# Side-chain requirements of a minibinder against YajC

Target, preprotein translocase subunit YajC from Oscillospiraceae (possibly a single domain): MILLLVIFYFMLIRPQRKRDKENREMLASLKVGDQITTIGGIVGTISKIKDEKIVIEIGTKTEKTPMTLERWAVRSVDKAAKNAADDSEE

Starting design, an 87-residue minibinder: SREARRRLLEAQIRAAREMREELQYLRAMYRRDLAVIRAAMALQRPPSPDNIAYARELEFRIRQDEGGIATLEGMMAFLRGEVAALN

Structure prediction before any mutation:
């Protein structure tokens, strides 16, 4: 029985834990300027983050519409924003 | 020894229970996401191929976890029978 549990863990549990951890890390790292895709398939650029709410801008560069989402509704980051990190802070 | 065997069996039961709880948590998350994407797809004309593929992946993950939960429940039942037989 022990061998079956070990095989089960590595084949089923561990791959899903890895994906869940990566997803939680992705959600924690969201920042203004990130281009994201929502779970519903909407693509937008984050313009504001407040607690568990995210405002994204959707549409064309000539007509942009704000849309408010919950943080968990982000499926992926397609293009991370580039921020100048302050390297002088240690 | 009988006590060492009991401790080992009980450890296996605890491990299986923890794995089942993890799968139950993951299944609940996938079910939530599936409901969201299905609602979004119902508003599309037609639904995008990417959304269809994502929904199908979530369905597969849910089925996989349901099978895993059933397997762990069977393992726990067997292990509990083994513990009872040590009397």
């Amino acid at each position: 029985m022990i061998l079956l549990l070990v095989i089960f863990y590595f084949m089923l549990i561990r791959p899903q834990r890895k994906r869940d951890k990566e997803n939680r890390e992705m959600l924690a790292s969201l920042k203004v300027g990130d281009q994201i895709t929502t779970i519903g398939g909407i693509v937008g650029t984050i313009s504001k983050i407040k607690d568990e709410k995210i405002v994204i801008e959707i549409g064309t560069k000539t007509e942009k519409t704000p849309m408010t989402l919950e943080r968990w509704a982000v499926r992926s980051v397609d293009k991370a924003a580039k921020n100048a990190a302050d390297d002088s802070e240690e | 020894s009988r006590e060492a065997r009991r401790r080992l069996l009980e450890a296996q039961i605890r491990a299986a229970r923890e794995m089942r709880e993890e799968l139950q948590y993951l299944r609940a998350m996938y079910r939530r996401d599936l409901a969201v994407i299905r609602a979004a797809m119902a508003l599309q004309r037609p639904p995008s191929p990417d959304n269809i593929a994502y929904a199908r992946e979530l369905e597969f993950r849910i089925r996989q976890d349901e099978g895993g939960i059933a397997t762990l429940e069977g393992m726990m039942a067997f292990l509990r029978g083994e513990v009872a037989a040590l009397n």

The binder's two helices lie along the target's N-terminal helix, which runs from an apolar stretch (Ile2 to Ile13) into a polar one (Gln16, Arg17, Arg19). They also reach the target's Ile39–Gly40 loop and its Trp72 and Arg75. The structures and binding effects described here, however plausible, are computed predictions and not measurements.

Each trial mutates the parent, the best design so far. Residues belong to the binder unless assigned to the target.

## Along the target's N-terminal helix

Trial 1 is p.Glu22Phe/p.Asn51Asp. Glu22, in the first helix, forms a salt bridge with target Arg17, while Asn51, in the second, hydrogen-bonds to the backbone of target Gly40. Applied to the parent, the pair is predicted to disfavor binding strongly. No reliable pose emerges, and either the lost salt bridge or the new carboxylate near the loop could be responsible.

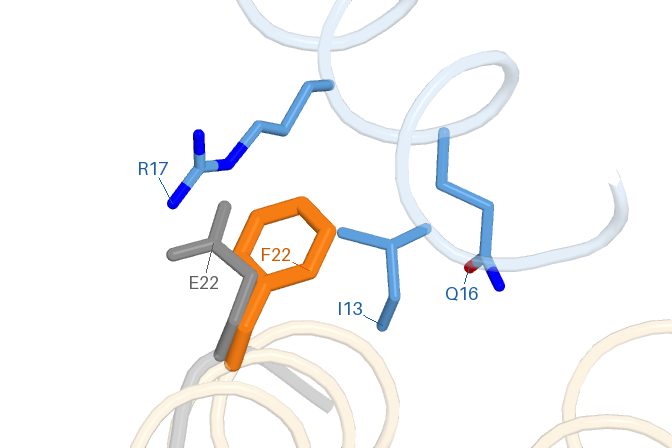
p.Glu22Phe, laid onto the parent's pose beside target Ile13, Gln16 and Arg17, with the old side chain gray, the new one orange and target residues blue. These views use one predicted model apiece and draw its polar contacts as dashes; the text follows the consensus of the predictions, so the two can differ.

Trial 2, p.Glu22Gln/p.Arg32His, alters the same salt-bridging glutamate and a first-helix arginine with no stable target contact. It makes predicted binding much weaker. The complex cannot be modelled with confidence. Glutamine keeps glutamate's shape without its charge, which may matter beside target Arg17, but the histidine could also contribute.

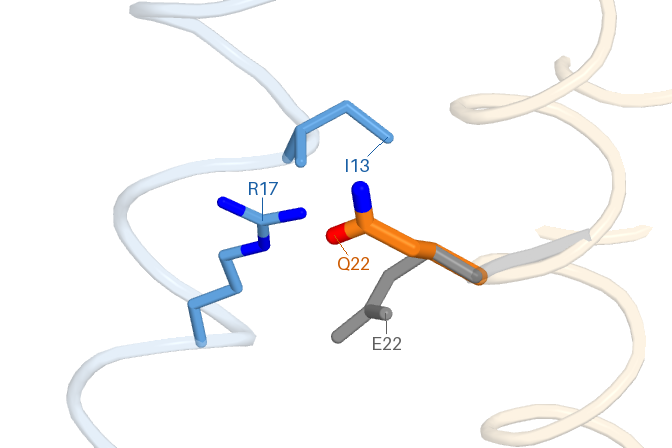
p.Glu22Gln, laid onto the parent's pose near target Ile13 and Arg17.

Trial 3 is p.Ala40Leu/p.Asp65Asn. Ala40, in the first helix, grazes target Gly40, and Asp65, in the second, hydrogen-bonds to target Gln16. Following these mutations, the target is expected to be bound worse than by the parent. The pose is uncertain. An amide could still form the hydrogen bond, so the leucine's bulk is the likelier cause.

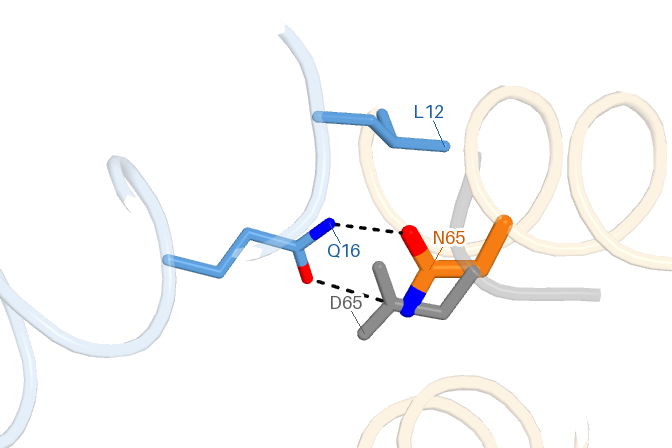
p.Asp65Asn with target Leu12 and Gln16.

Trial 4, p.Arg61Gln/p.Met75Val, changes the second helix, where Arg61 rests against the like-charged target Arg19 and Met75 against target Met1. The pair is predicted to disfavor binding, and yields no dependable pose. Any relief of repulsion may be outweighed by lost packing, since both replacements are shorter and valine suits helices poorly.

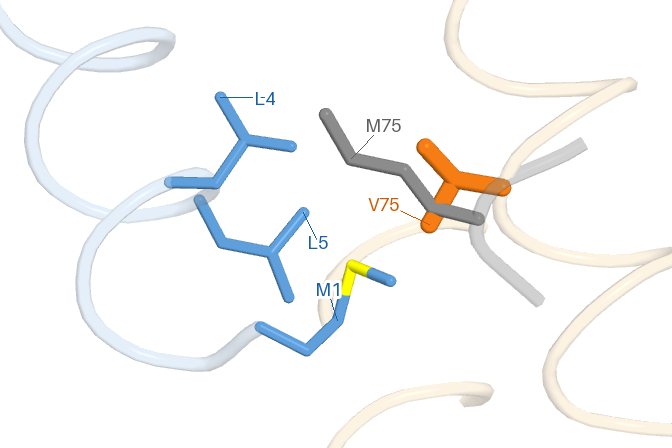
p.Met75Val with target Met1, Leu4 and Leu5.

Trial 5 is p.Met19Pro/p.Leu79Ala. Met19, in the first helix, lies on target Tyr9 and Ile13, and Leu79, in the second, covers target Met1. The mutations make computed binding far weaker. The binder's placement is unresolved. Proline lacks the backbone hydrogen a helix needs and alanine offers little apolar surface, so either could be damaging.

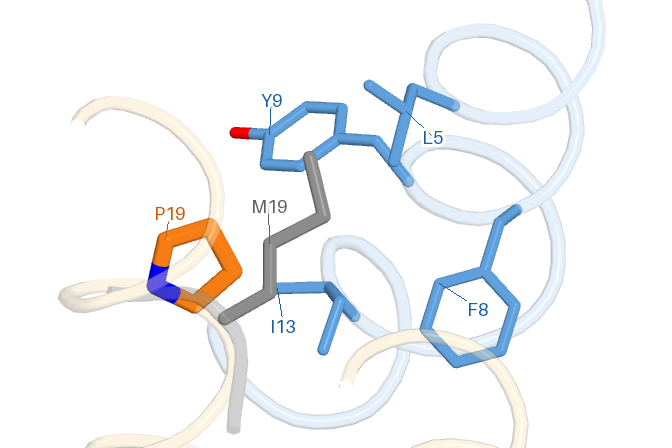
p.Met19Pro, laid onto the parent's pose among target Leu5, Phe8, Tyr9 and Ile13.

## Polar positions facing the helix and loop

Trial 6 is p.Asp33Asn/p.Asp65Asn. Asp33, in the first helix, only brushes target Ile39, while Asp65 bonds to target Gln16. Following these mutations, the target is predicted to be bound better, and the variant becomes the parent. Asn33 settles against target Ile39 and Asn65 keeps the hydrogen bond. Met75 gains target Leu4, while Gln12 loses target Met1 and Val36 loses target Trp72. Neutral amides are probably easier to bury than carboxylates, though neither mutation can be credited alone.

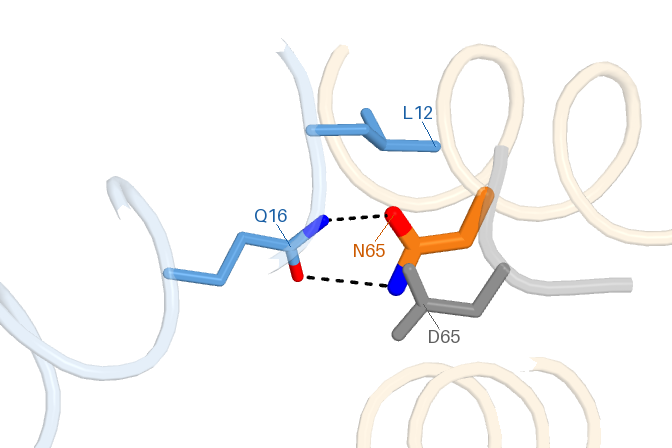
p.Asp65Asn beside target Leu12 and Gln16.

Trial 7, p.Gln64Arg, replaces a second-helix glutamine lying against target Leu12. Applied to the parent, it is binding-neutral in the prediction and is not kept. Arg64 retains that contact and hydrogen-bonds to target Gln16, but approaches the positive target Arg19, and Met75 loses target Leu4. The gains and costs plausibly cancel.

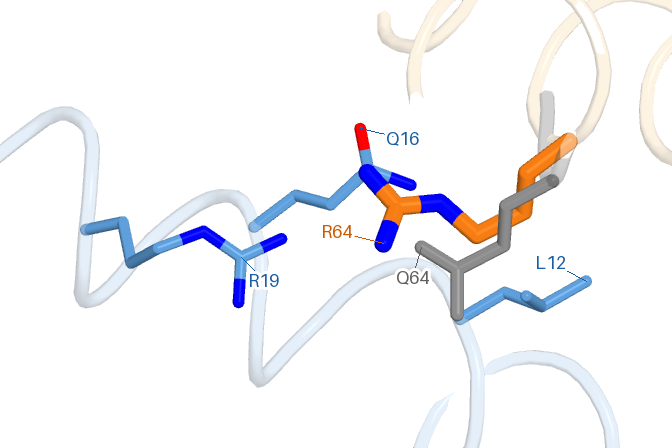
p.Gln64Arg with target Leu12, Gln16 and Arg19.

Trial 8 is p.Asn51Tyr. In the current parent, Asn51 hydrogen-bonds to target Arg75. The mutation makes predicted binding weaker. Tyr51 lies on target Gly40 and Gly41 and bonds to their backbone instead. Meanwhile Met19, Ile37 and Met75 lose target Phe8, Gly40 and Leu4, respectively, suggesting that the ring fits only by shifting the binder.

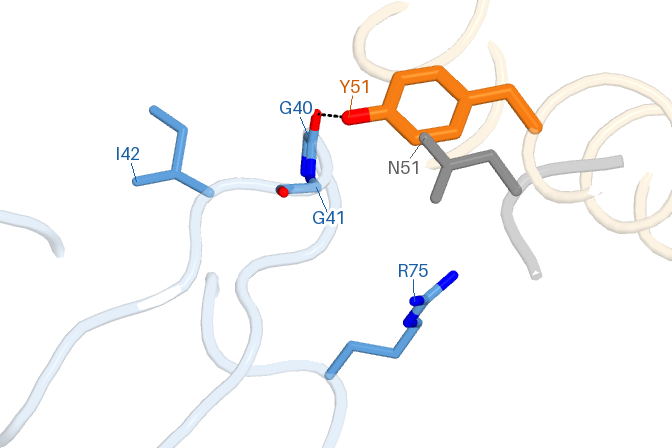
p.Asn51Tyr with target Gly40, Gly41, Ile42 and Arg75.

## Around target Phe8, Arg19 and Arg75

Trial 9, p.Leu23Tyr, replaces a first-helix leucine nestled among target Phe8, Leu12 and Ile13. Following it, the target is expected to be bound far worse than by the parent. No trustworthy pose is found. This apolar site probably needs a close fit and accommodates neither a large ring nor a hydroxyl.

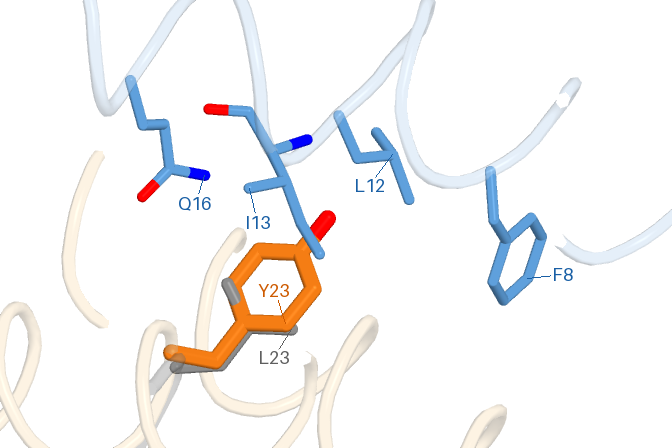
p.Leu23Tyr among target Phe8, Leu12, Ile13 and Gln16.

Trial 10 is p.Tyr54Leu/p.Arg61Phe. In the second helix, Tyr54 leans on target Arg75 and Arg61 on target Arg19. The pair is predicted to disfavor binding. Both new residues keep those partners, and Glu57 gains a salt bridge with target Arg19. However, Met19 loses target Phe8, Met75 loses target Leu4, and Ile37 moves from target Gly40 to Ile39. As in trial 4, removing the like charge brings no net benefit, perhaps because packing suffers.

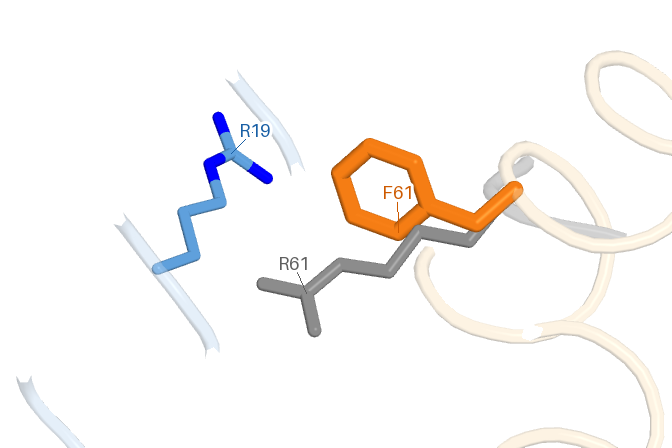
p.Arg61Phe beside target Arg19.

Trial 11, p.Leu72Met, alters a second-helix contact with target Phe8. It makes modelled binding weaker. Met72 reaches target Leu5 as well as Phe8, but Met19 loses the ring. The longer, more flexible chain may disturb its neighbors more than the added contact repays.

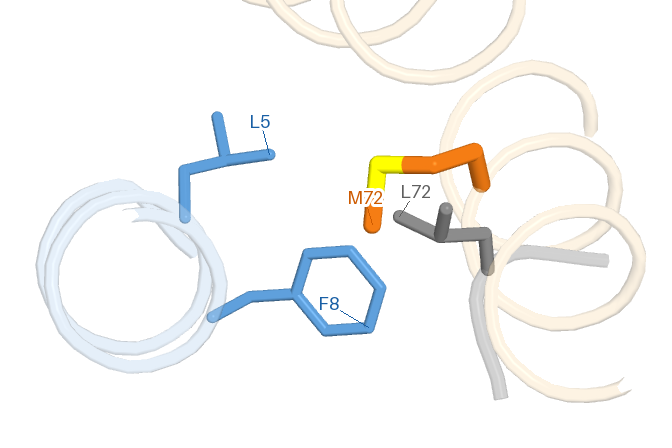
p.Leu72Met with target Leu5 and Phe8.

## The Ile39–Gly40 loop and the helix's apolar face

Trial 12 is p.Ala40Leu alone, at an alanine that now sits against target Gly40. Following it, the target is predicted to be bound far worse than by the parent. No credible pose remains. The binder meets bare backbone here, probably leaving no room for leucine, which could also account for trial 3.

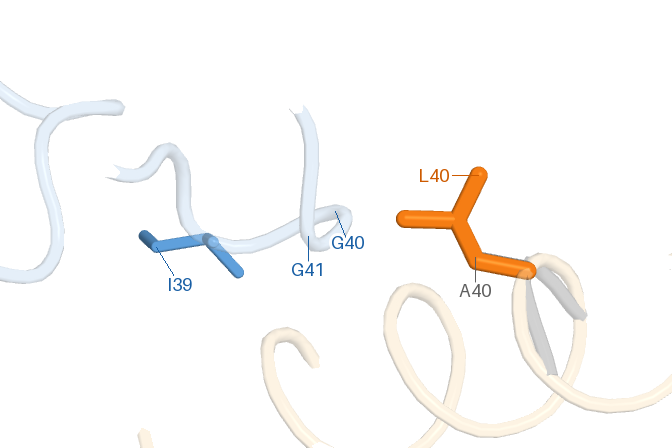
p.Ala40Leu, laid onto the parent's pose by target Ile39, Gly40 and Gly41.

Trial 13 is p.Leu23Ser/p.Leu79Lys. Leu23 contacts target Phe8, Leu12 and Ile13, and Leu79 contacts target Met1. Applied to the parent, the pair is predicted to disfavor binding strongly. The pose is again undetermined. Serine would underfill the site that tyrosine seems to overfill, and lysine brings charge to an apolar contact, but their effects cannot be separated.

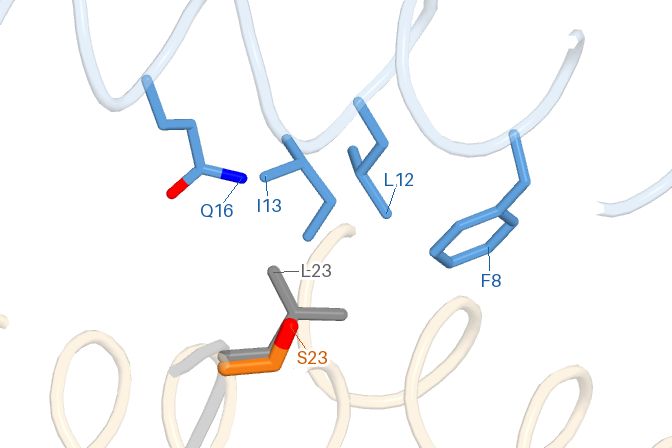
p.Leu23Ser, laid onto the parent's pose among target Phe8, Leu12, Ile13 and Gln16.

Trial 14, p.Ala40Gly, removes the methyl group resting on target Gly40. It makes predicted binding stronger and is carried forward. The new glycine scarcely touches the target, and no contact is gained. Together with the leucine result, this suggests that clearance matters here: even a methyl may crowd the loop.

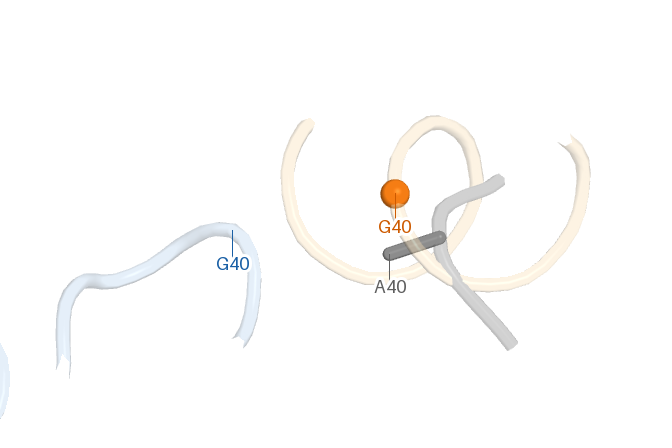
p.Ala40Gly opposite target Gly40.

Trial 15, p.Asn33Tyr/p.Val36Arg, replaces two first-helix residues that lie against target Ile39. Following these mutations, the target is expected to be bound far worse than by the parent. Tyr33 finds no lasting partner, and Arg36 lies on target Trp72, which Arg32 no longer contacts. Met19 and Ile37 also lose target Phe8 and Gly40, respectively. Giving up compact packing around target Ile39 is a likely cause.

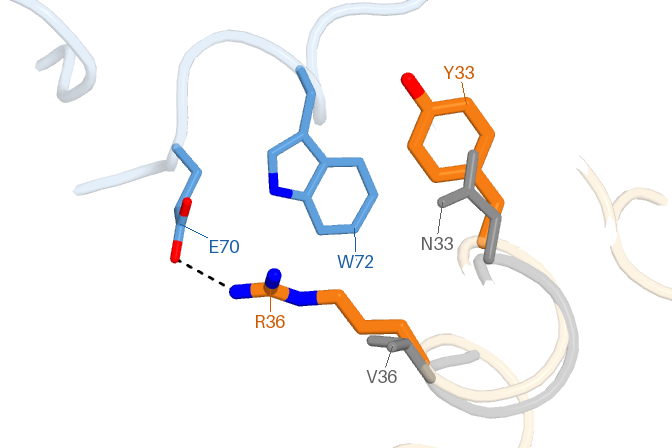
p.Val36Arg and p.Asn33Tyr near target Glu70 and Trp72, with the old binder laid onto the new pose.

Trial 16 is p.Met29Tyr/p.Asn33Phe. Met29, in the first helix, has no consistent partner, while Asn33 contacts target Ile39. The pair is predicted to disfavor binding strongly. Tyr29 skims target Asn23 and Phe33 touches target Ile39 and Trp72, but Arg32 loses that tryptophan and Tyr30 loses its hydrogen bond to target Gln16. An aromatic residue 33 may be too bulky, although neither ring is tested alone.

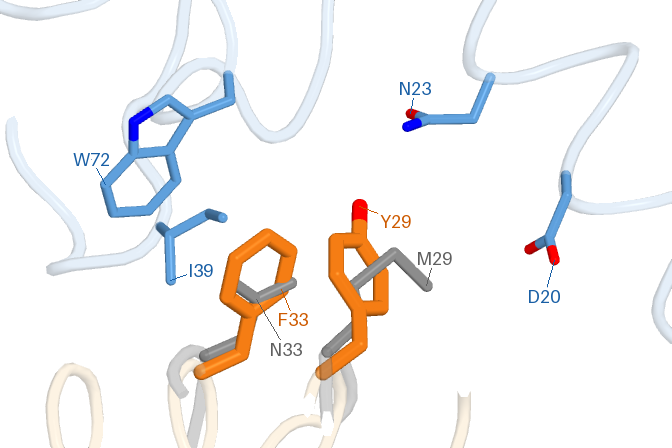
p.Asn33Phe and p.Met29Tyr with target Asp20, Asn23, Ile39 and Trp72.

Trial 17 is p.Val36Ala/p.Ile37Met. Val36 rests on target Ile39 and its neighbor Ile37 on target Gly40. The mutations make computed binding weaker. Ala36 makes only glancing contacts, Met37 turns to target Ile39, and Gln44 bonds to the backbone of target Gly40, while Met19 loses target Phe8. These additions apparently do not replace the parent's packing.

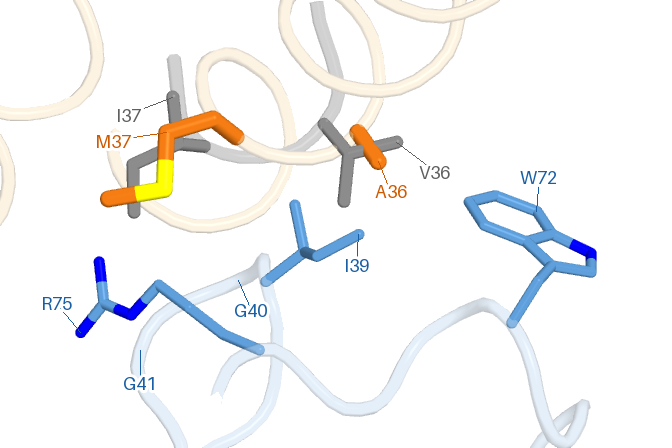
p.Ile37Met and p.Val36Ala with target Ile39, Gly40, Gly41, Trp72 and Arg75.

## The surroundings of target Gln16

Trial 18 is p.Glu22Phe/p.Ile37Ala. Glu22 still pairs with target Arg17, and Ile37 contacts target Gly40. Following these mutations, the target is predicted to be bound better, and the variant becomes the parent. Phe22 spreads over target Ile13, Gln16 and Arg17, Ala37 lightly touches the loop, and Tyr54 gains target Ile39, although Tyr30 loses its bond to target Gln16. Ring packing may replace the salt bridge, something glutamine could not offer, while alanine may give the loop room. Neither is isolated, and the contrast with trial 1 could reflect p.Asn51Asp there or the different parent.

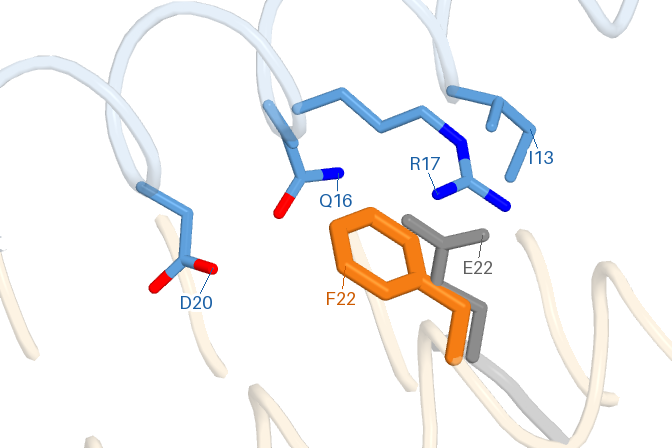
p.Glu22Phe with target Ile13, Gln16, Arg17 and Asp20.

Trial 19 applies p.Gln64Arg to this parent, whose Gln64 still lies on target Leu12. The mutation is predicted to be binding-neutral and is not kept. Arg64 again adds a hydrogen bond to target Gln16, probably offset by the nearby charge of target Arg19.

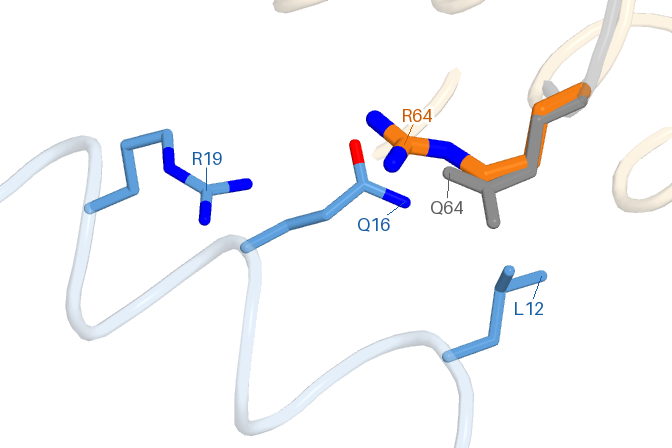
p.Gln64Arg beside target Leu12, Gln16 and Arg19.

## The interface as a whole

The best design is that of trial 18, carrying p.Glu22Phe/p.Asp33Asn/p.Ile37Ala/p.Ala40Gly/p.Asp65Asn. Its interface is modelled with confidence, and it is predicted to bind far better than the starting design.

Final design: SREARRRLLEAQIRAAREMREFLQYLRAMYRRNLAVARAGMALQRPPSPDNIAYARELEFRIRQNEGGIATLEGMMAFLRGEVAALN

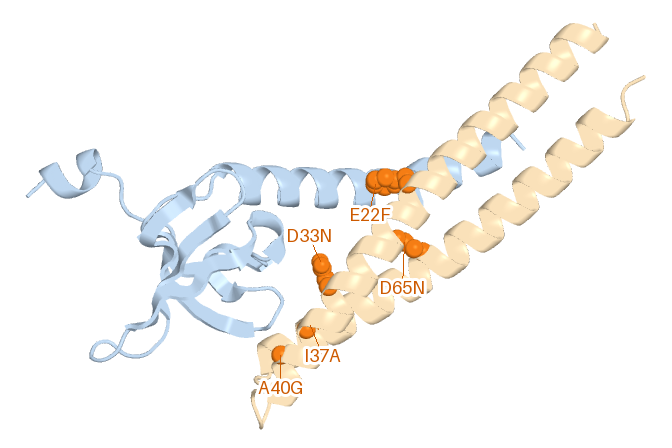
The final complex, with the target pale blue, the binder pale orange and side chains that differ from the start as orange spheres.

Along the target's apolar stretch, the predictions favor well-fitted hydrophobic side chains: Met19, Leu23 and Leu72 around target Phe8, and Met75 and Leu79 at target Met1. Several variants with weaker predicted binding lose the contact between Met19 and that ring. Farther along, the favored design places Phe22 across target Ile13 and Arg17 and a neutral Asn65 at target Gln16, while position 64 accepts glutamine or arginine.

At the loop, the predictions favor compact residues: Asn33 and Val36 on target Ile39, alanine at 37 and, most clearly, glycine at 40, with Asn51 and Tyr54 engaging target Arg75. They disfavor added bulk at 23, 40 and 51 and methionine at 72. On the weaker evidence of paired mutations, they also argue against aromatics at 33, proline at 19, and shortened or charged replacements at the apolar contacts. Added contacts alone do not improve predicted binding, and the favored designs are those that give the loop room while preserving the packing along the helix.